Q: The target is an S1 motif domain-containing protein from Actinomycetes, possibly a single domain of it: MSQHKVWQDFLARNSTGSVIDGTVTSVAPFGAFLEVAPGIHALLHASGYTDAPAVGASMPVRILDIDEEKVRLSVAPA

The starting nanobody, numbered sequentially along its chain, is: QVQLVESGGGLVQVGGSLRLSCVVSGSVLSLDEIGWYRQAPGKRREMVADIELDGSIEYAGSVKGRFTISRDNAKKTSYLQMNNVKPEDTGVYYCRLWYDRIYWGQGTQVTVSS

Modelled complex:
Amino acid sequence: MSQHKVWQDFLARNSTGSVIDGTVTSVAPFGAFLEVAPGIHALLHASGYTDAPAVGASMPVRILDIDEEKVRLSVAPA
Amino acid sequence: QVQLVESGGGLVQVGGSLRLSCVVSGSVLSLDEIGWYRQAPGKRREMVADIELDGSIEYAGSVKGRFTISRDNAKKTSYLQMNNVKPEDTGVYYCRLWYDRIYWGQGTQVTVSS
């Protein structure tokens, strides 16, 4: 399945406010990156937690914004 | 409440220079990813310059070598230095902050006169 198809399918099922599961793929000073679907990434900004989540952890997140220009999401812990 | 306010726009002659500022207010500790976008009448809004989350800087090919983006996290301000401007640089310039979510400014008009 092409990455464009994956992104369009994701947008058909999800919008701002949706709660989805994500897996933490890396942590940086500004926040944690999660994969929420194959090849679809989200940022949980550091302002949204006091303790960084562990790489590899699965956690529910709420979509705050969808960045179509850079094909990514902003999320918060659900 | 997070607000982005652009300033410094106006009329500039071809080949001239202009410096835009974007002041960020509200509960923002640092400008982790901040950039400048522009929209000309009848065209899509396009990225001009962006300081990404990893600190790398990207420019649109049409402005590379002429425009310089910078930021001052202590003042919560981003700057766009526009040199050797061309008629195609005319448009409304917006700053965009990626923090806990995406924030946009209201825009400042830049008009390049031939």

A: Every structure described here, and every gain, loss or tie in affinity, is computed rather than measured.

Q: Does Leu53→Trp, in the binder's CDR2, gain or lose affinity compared with the starting design, our initial reference?

A: It is predicted to lose a great deal. Leu53 rests against the target's Phe30 and Phe33, whereas the tryptophan candidate cannot be placed reliably on the target. Both side chains are hydrophobic, so the likely problem is fit: the broad indole may be too large for this spot.

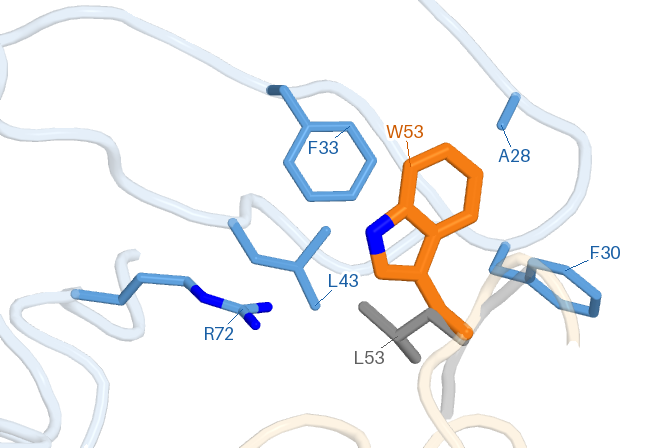
Leu53→Trp near the target's Phe30, Phe33 and Leu43, with the old side chain gray, the new one orange and target residues blue. These views use one predicted model apiece and draw its polar contacts as dashes; the discussion ignores those that don't recur across predictions.

Q: Is Glu33→Ile, in CDR1, expected to increase affinity?

A: No, a large decrease is expected. Glu33 forms salt bridges with the target's Lys70 and Arg72. With isoleucine, the modelled complex becomes uncertain, plausibly because a hydrocarbon side chain offers nothing to those positive charges.

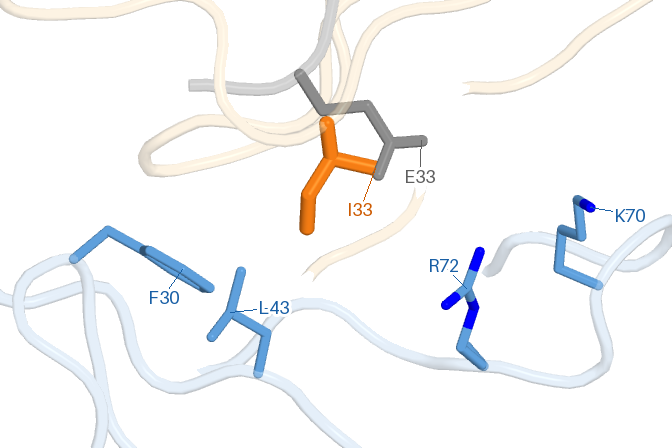
Glu33→Ile beside the target's Lys70 and Arg72.

Q: Assume Ile102→Thr is introduced in CDR3. Is binding predicted to drop?

A: Yes, it is predicted to drop. Ile102 makes a backbone hydrogen bond to the target's Asp65 and lies against Asp67. Threonine keeps that bond and adds hydrogen bonding to Asp65, but loses the Asp67 contact. The binder's Tyr37 also leaves the target's Glu69, and the binder's Arg96 approaches the like-charged Lys70. The added polar interaction apparently cannot repay the lost packing.

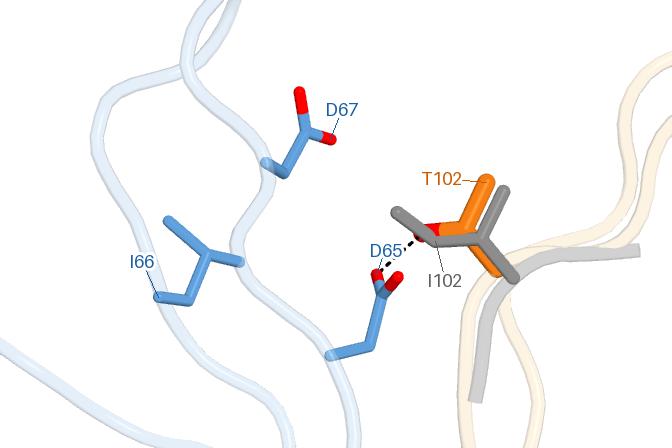
Ile102→Thr with the target's Asp65, Ile66 and Asp67.

Q: Would Ile102→Phe make the binder hold on more firmly?

A: No, far less firmly, the predictions say. No dependable binding arrangement emerges to replace isoleucine's contacts with the target's Asp65 and Asp67. Together with threonine, this suggests that the position wants a nonpolar side chain of roughly isoleucine's size and shape.

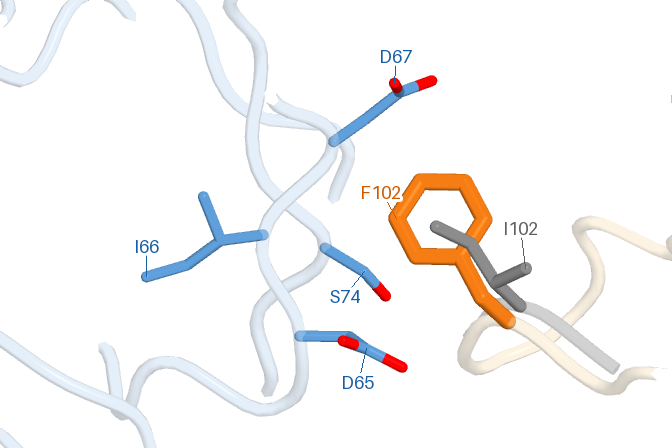
Ile102→Phe near the target's Asp65, Asp67 and Ser74.

Q: Does Glu52→Arg, in CDR2, gain or lose affinity against the reference?

A: It loses predicted affinity. Glu52 forms a salt bridge with the target's Lys70, and arginine puts a positive charge beside that lysine instead. Trading attraction for repulsion probably accounts for the loss.

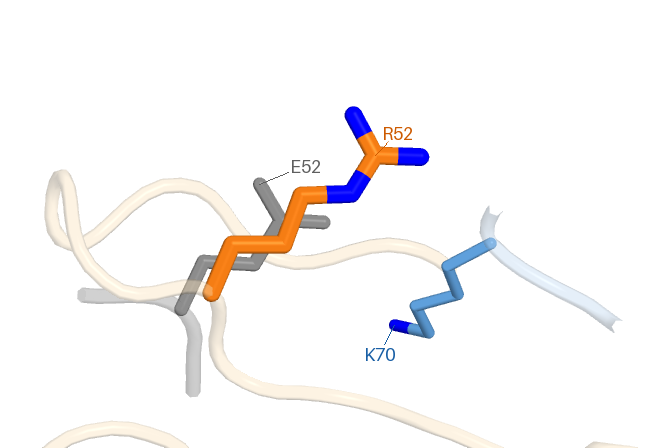
Glu52→Arg next to the target's Lys70.

Q: Is Tyr99→Leu, in CDR3, expected to raise affinity?

A: No, a steep fall is expected. Tyr99 lies against the target's His45, and with leucine there is no trustworthy model of the complex. A flat aromatic ring may suit the histidine better than a branched aliphatic group does.

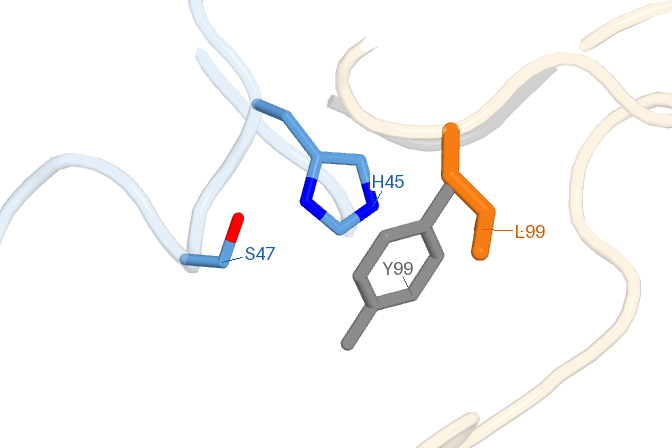
Tyr99→Leu near the target's His45 and Ser47.

Q: Suppose CDR3 carries Arg96→Tyr. Is binding predicted to drop?

A: Yes, sharply. Arg96 makes a salt bridge with the target's Asp67, though it also sits near the like-charged Arg72. Tyrosine removes both the attraction and the repulsion, and the binder's placement becomes doubtful. The salt bridge may well outweigh the awkward neighbor, although the ring could also fit poorly.

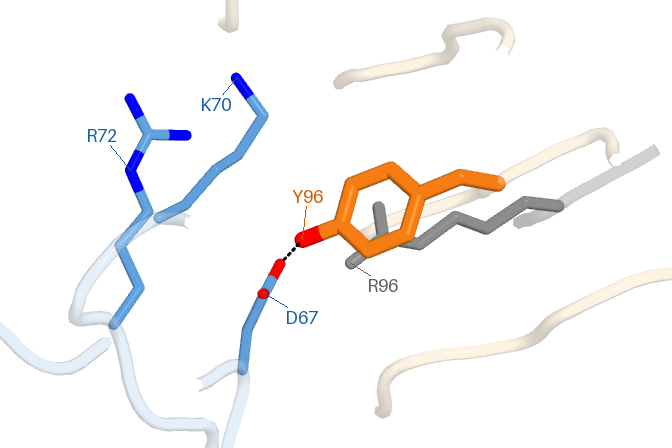
Arg96→Tyr with the target's Asp67, Lys70 and Arg72.

Q: With Glu52→Asp, would the binder grip more firmly?

A: No, its predicted grip is much weaker, with no convincing bound structure. Aspartate keeps the charge but is one carbon shorter, so it may not reach the target's Lys70 as glutamate does. Position 52 seems to need both charge and length, though the contacts do not explain why shortening fares worse than reversing the charge.

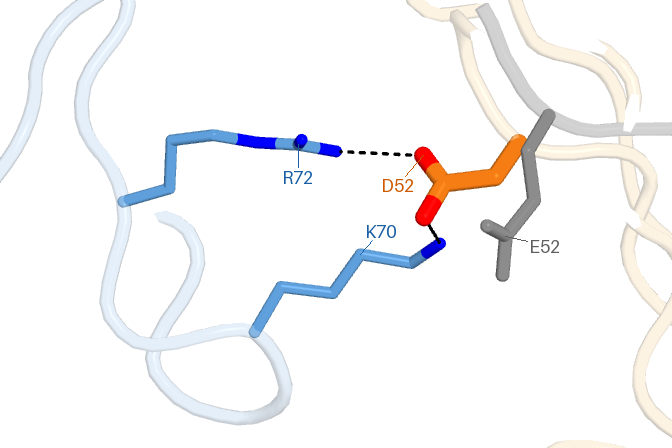
Glu52→Asp near the target's Lys70 and Arg72.

Q: Does Asp100→His, in CDR3, gain or lose affinity?

A: It gains predicted affinity and becomes the reference. Aspartate touches only the target's His45, while histidine also reaches Leu64. Around it, the binder's Trp98 picks up the target's Phe30 and His45 but leaves Arg72, and the binder's Arg101 meets Leu64. The binder's Asp32 and Leu53 lose contact with Phe30 and Phe33, respectively.

A largely neutral ring may suit the surface near Leu64 better than a carboxylate, but with so much shifting, no single contact can take the credit.

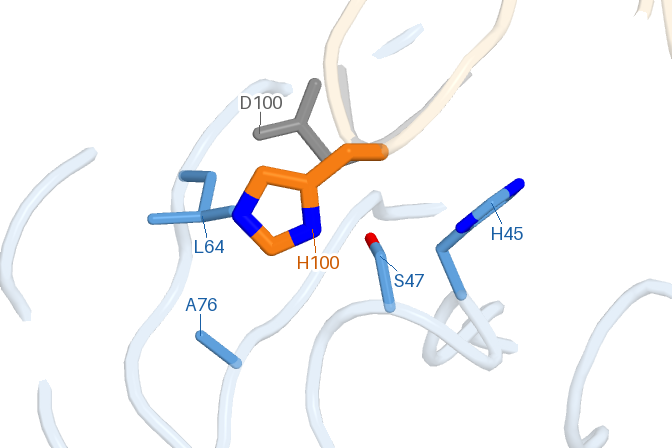
Asp100→His among the target's His45, Ser47, Leu64 and Ala76.

Q: On this new reference, is Tyr99→Pro expected to increase affinity?

A: No, a large decrease is expected. A backbone hydrogen bond to the target's His45 replaces the ring's packing there. The binder's Trp98 gains packing against the target's Ser74 but loses Phe30, and the binder's His100 and Arg101 both leave the target's Leu64. Like leucine, proline lacks the aromatic ring, and its constrained backbone may also reshape the loop.

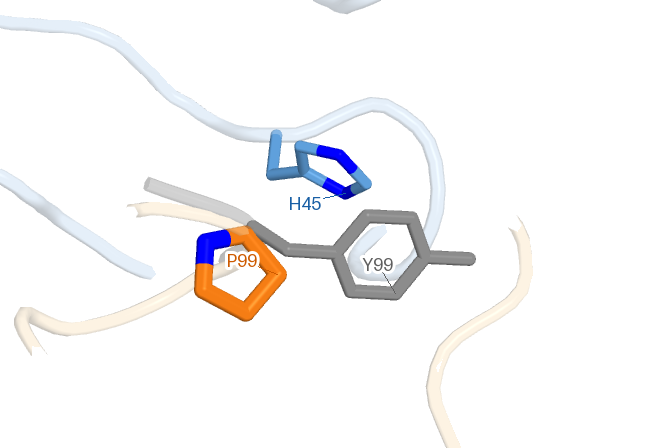
Tyr99→Pro beside the target's His45.

Q: Assume Tyr99→Phe instead. Is binding predicted to drop?

A: Yes, it is predicted to fall, though less than with proline. Phenylalanine still lies against the target's His45. The binder's Glu33 gains packing with the target's Lys70, while the binder's Trp98 loses Phe30. Across the substitutions at position 99, an aromatic ring appears to limit the damage. Tyrosine's hydroxyl seems to matter too, but no direct contact shows why.

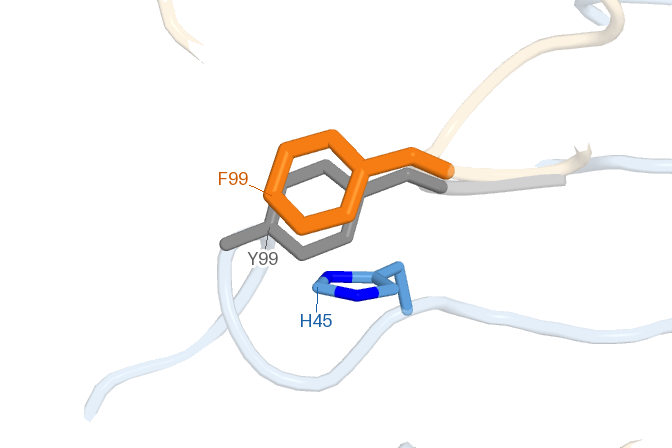
Tyr99→Phe beside the target's His45.

Q: Would His100→Pro give a firmer hold?

A: No, a looser one is predicted. Proline keeps histidine's contacts with the target's His45 and Leu64 and adds a backbone hydrogen bond to Ser74. The binder's Arg96 and Trp104 also reach the target's Glu69. However, the binder's Arg101 loses its packing and salt bridge with the target's Asp65, and the binder's Trp98 leaves Phe30. Proline may improve its own contacts while pulling its neighbors out of position.

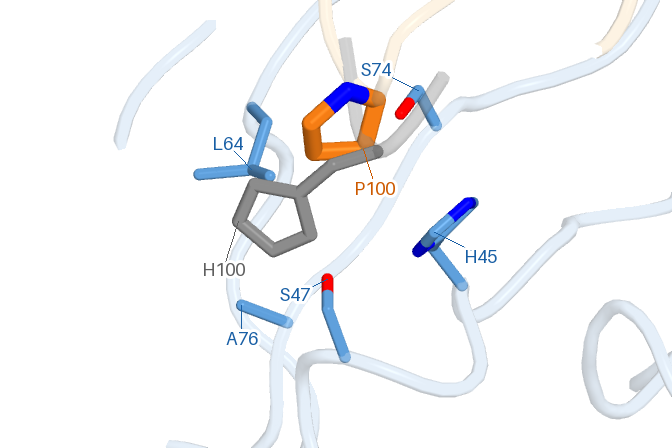
His100→Pro among the target's His45, Leu64 and Ser74.

Q: Does Leu53→Pro gain or lose affinity relative to the reference?

A: It loses heavily in the predictions. In this reference, Leu53 touches the target's Phe30, and the proline candidate finds no credible placement. Proline has less reach and may distort CDR2. Since tryptophan also fares badly, a medium-sized, flexible hydrophobic side chain looks best suited here.

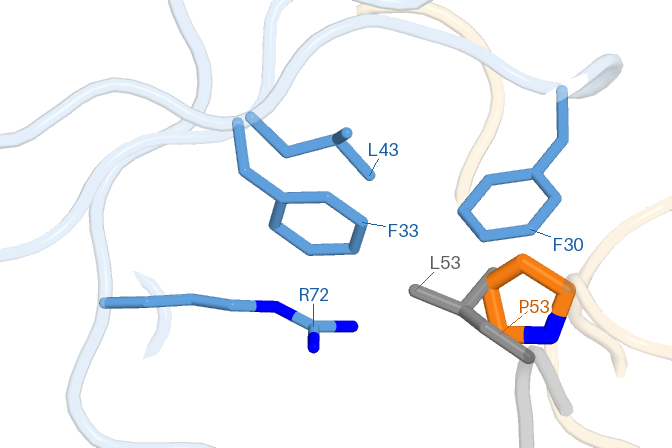
Leu53→Pro near the target's Phe30, Phe33 and Leu43.

Q: Is Trp98→Gln, in CDR3, expected to increase affinity?

A: Yes, a large increase is expected, and this candidate becomes the reference, with His100 retained. Tryptophan presses against the target's Phe30, Leu43 and His45 and hydrogen bonds to Ser74. Glutamine keeps the Leu43 contact and the Ser74 bond, gives up the other packing, and adds a hydrogen bond to Arg72. Its slim amide can both donate and accept hydrogen bonds, which likely suits this partly polar site.

Removing the bulk may also let the binder settle. Its Asp32 and Leu53 regain the target's Phe30 and Phe33, and its Tyr99 reaches Ser47. Meanwhile, the binder's His100 loses its contacts with the target's His45 and Leu64.

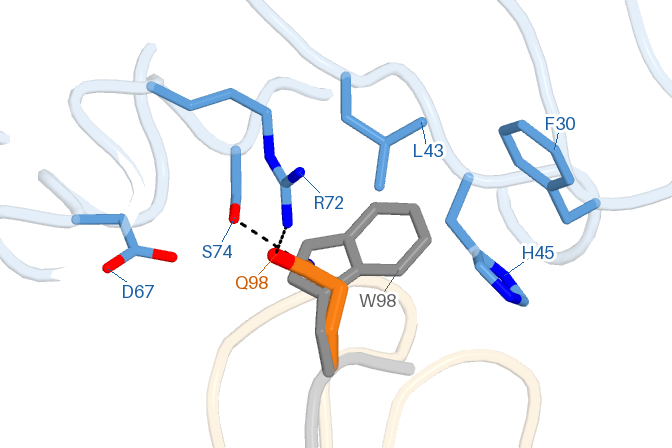
Trp98→Gln among the target's Phe30, Leu43, His45, Arg72 and Ser74.

Q: Suppose Asp50→Trp is made in CDR2. Is binding predicted to drop?

A: Yes, by a wide margin. Asp50 forms a salt bridge with the target's Lys70, and with tryptophan the predicted complex is no longer reliable. The lost charge, the added bulk or both could be responsible.

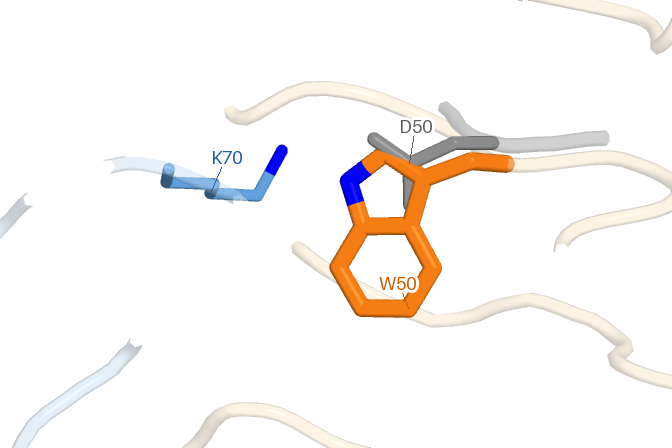
Asp50→Trp next to the target's Lys70.

Q: Would Arg101→Lys, in CDR3, make the binder hold more firmly?

A: No, it is predicted to hold about as firmly, so the reference stays. Arg101 now only grazes the target's Leu64, Asp65 and Ser74. Lysine settles against Asp65, while the binder's Glu33 comes near the target's like-charged Asp67. These changes may offset each other, or swapping positive side chains at so light a contact may simply matter little.

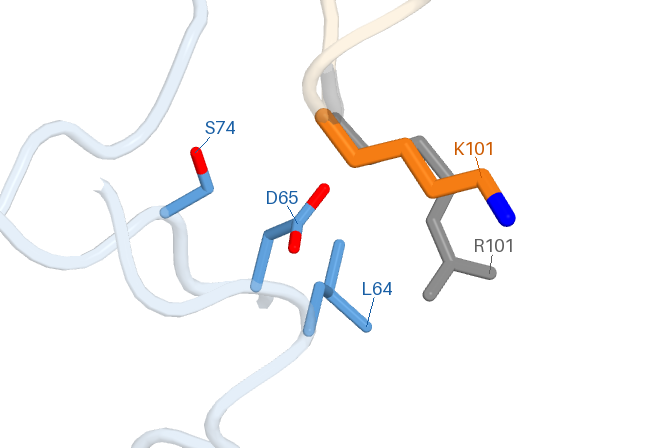
Arg101→Lys near the target's Leu64, Asp65 and Ser74.

Q: Which design comes out best overall?

A: The one carrying Asp100→His and Trp98→Gln. Its predicted binding is far better than the starting design's, and its interface is modelled with confidence. Its sequence is: QVQLVESGGGLVQVGGSLRLSCVVSGSVLSLDEIGWYRQAPGKRREMVADIELDGSIEYAGSVKGRFTISRDNAKKTSYLQMNNVKPEDTGVYYCRLQYHRIYWGQGTQVTVSS

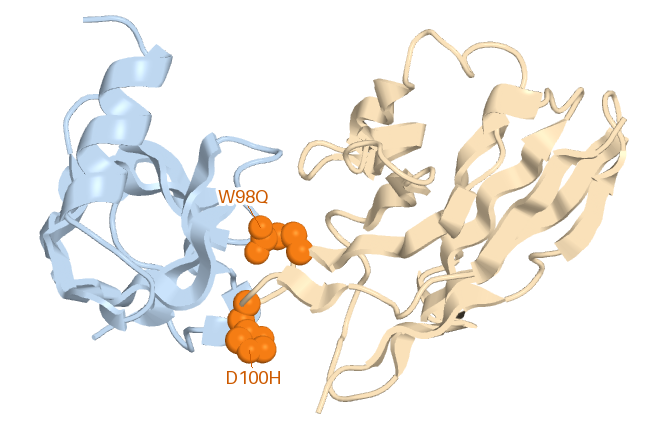
The whole final complex, with the target pale blue, the binder pale orange and the side chains that differ from the start as orange spheres.

Q: What does this target want from a binder?

A: The predictions favor matched charges. The binder's Asp50 and Glu52 pair with the target's Lys70, its Glu33 with Arg72, and its Arg96 with Asp67. At position 52, glutamate's length appears to matter as well as its charge.

They also favor well-fitted packing: the binder's Leu53 against the target's Phe30, Phe33 and Leu43, its Tyr99 against His45 and Ser47, and its Ile102 along Asp65 and Asp67. At position 98, they prefer a slim polar side chain that hydrogen bonds to the target's Arg72 and Ser74. Histidine is the preferred residue tried at 100, though its direct contacts fade once Gln98 is present, and 101 accepts arginine or lysine. The binder's Asp32, against the target's Phe30 and His45, and its framework Tyr37, against Glu69, also contribute contacts but remain untested.

The predictions argue against removing or reversing the paired charges, putting large aromatics at binder positions 50, 53, 98 or 102, introducing proline at 53, 99 or 100, and giving up Tyr99, even for phenylalanine.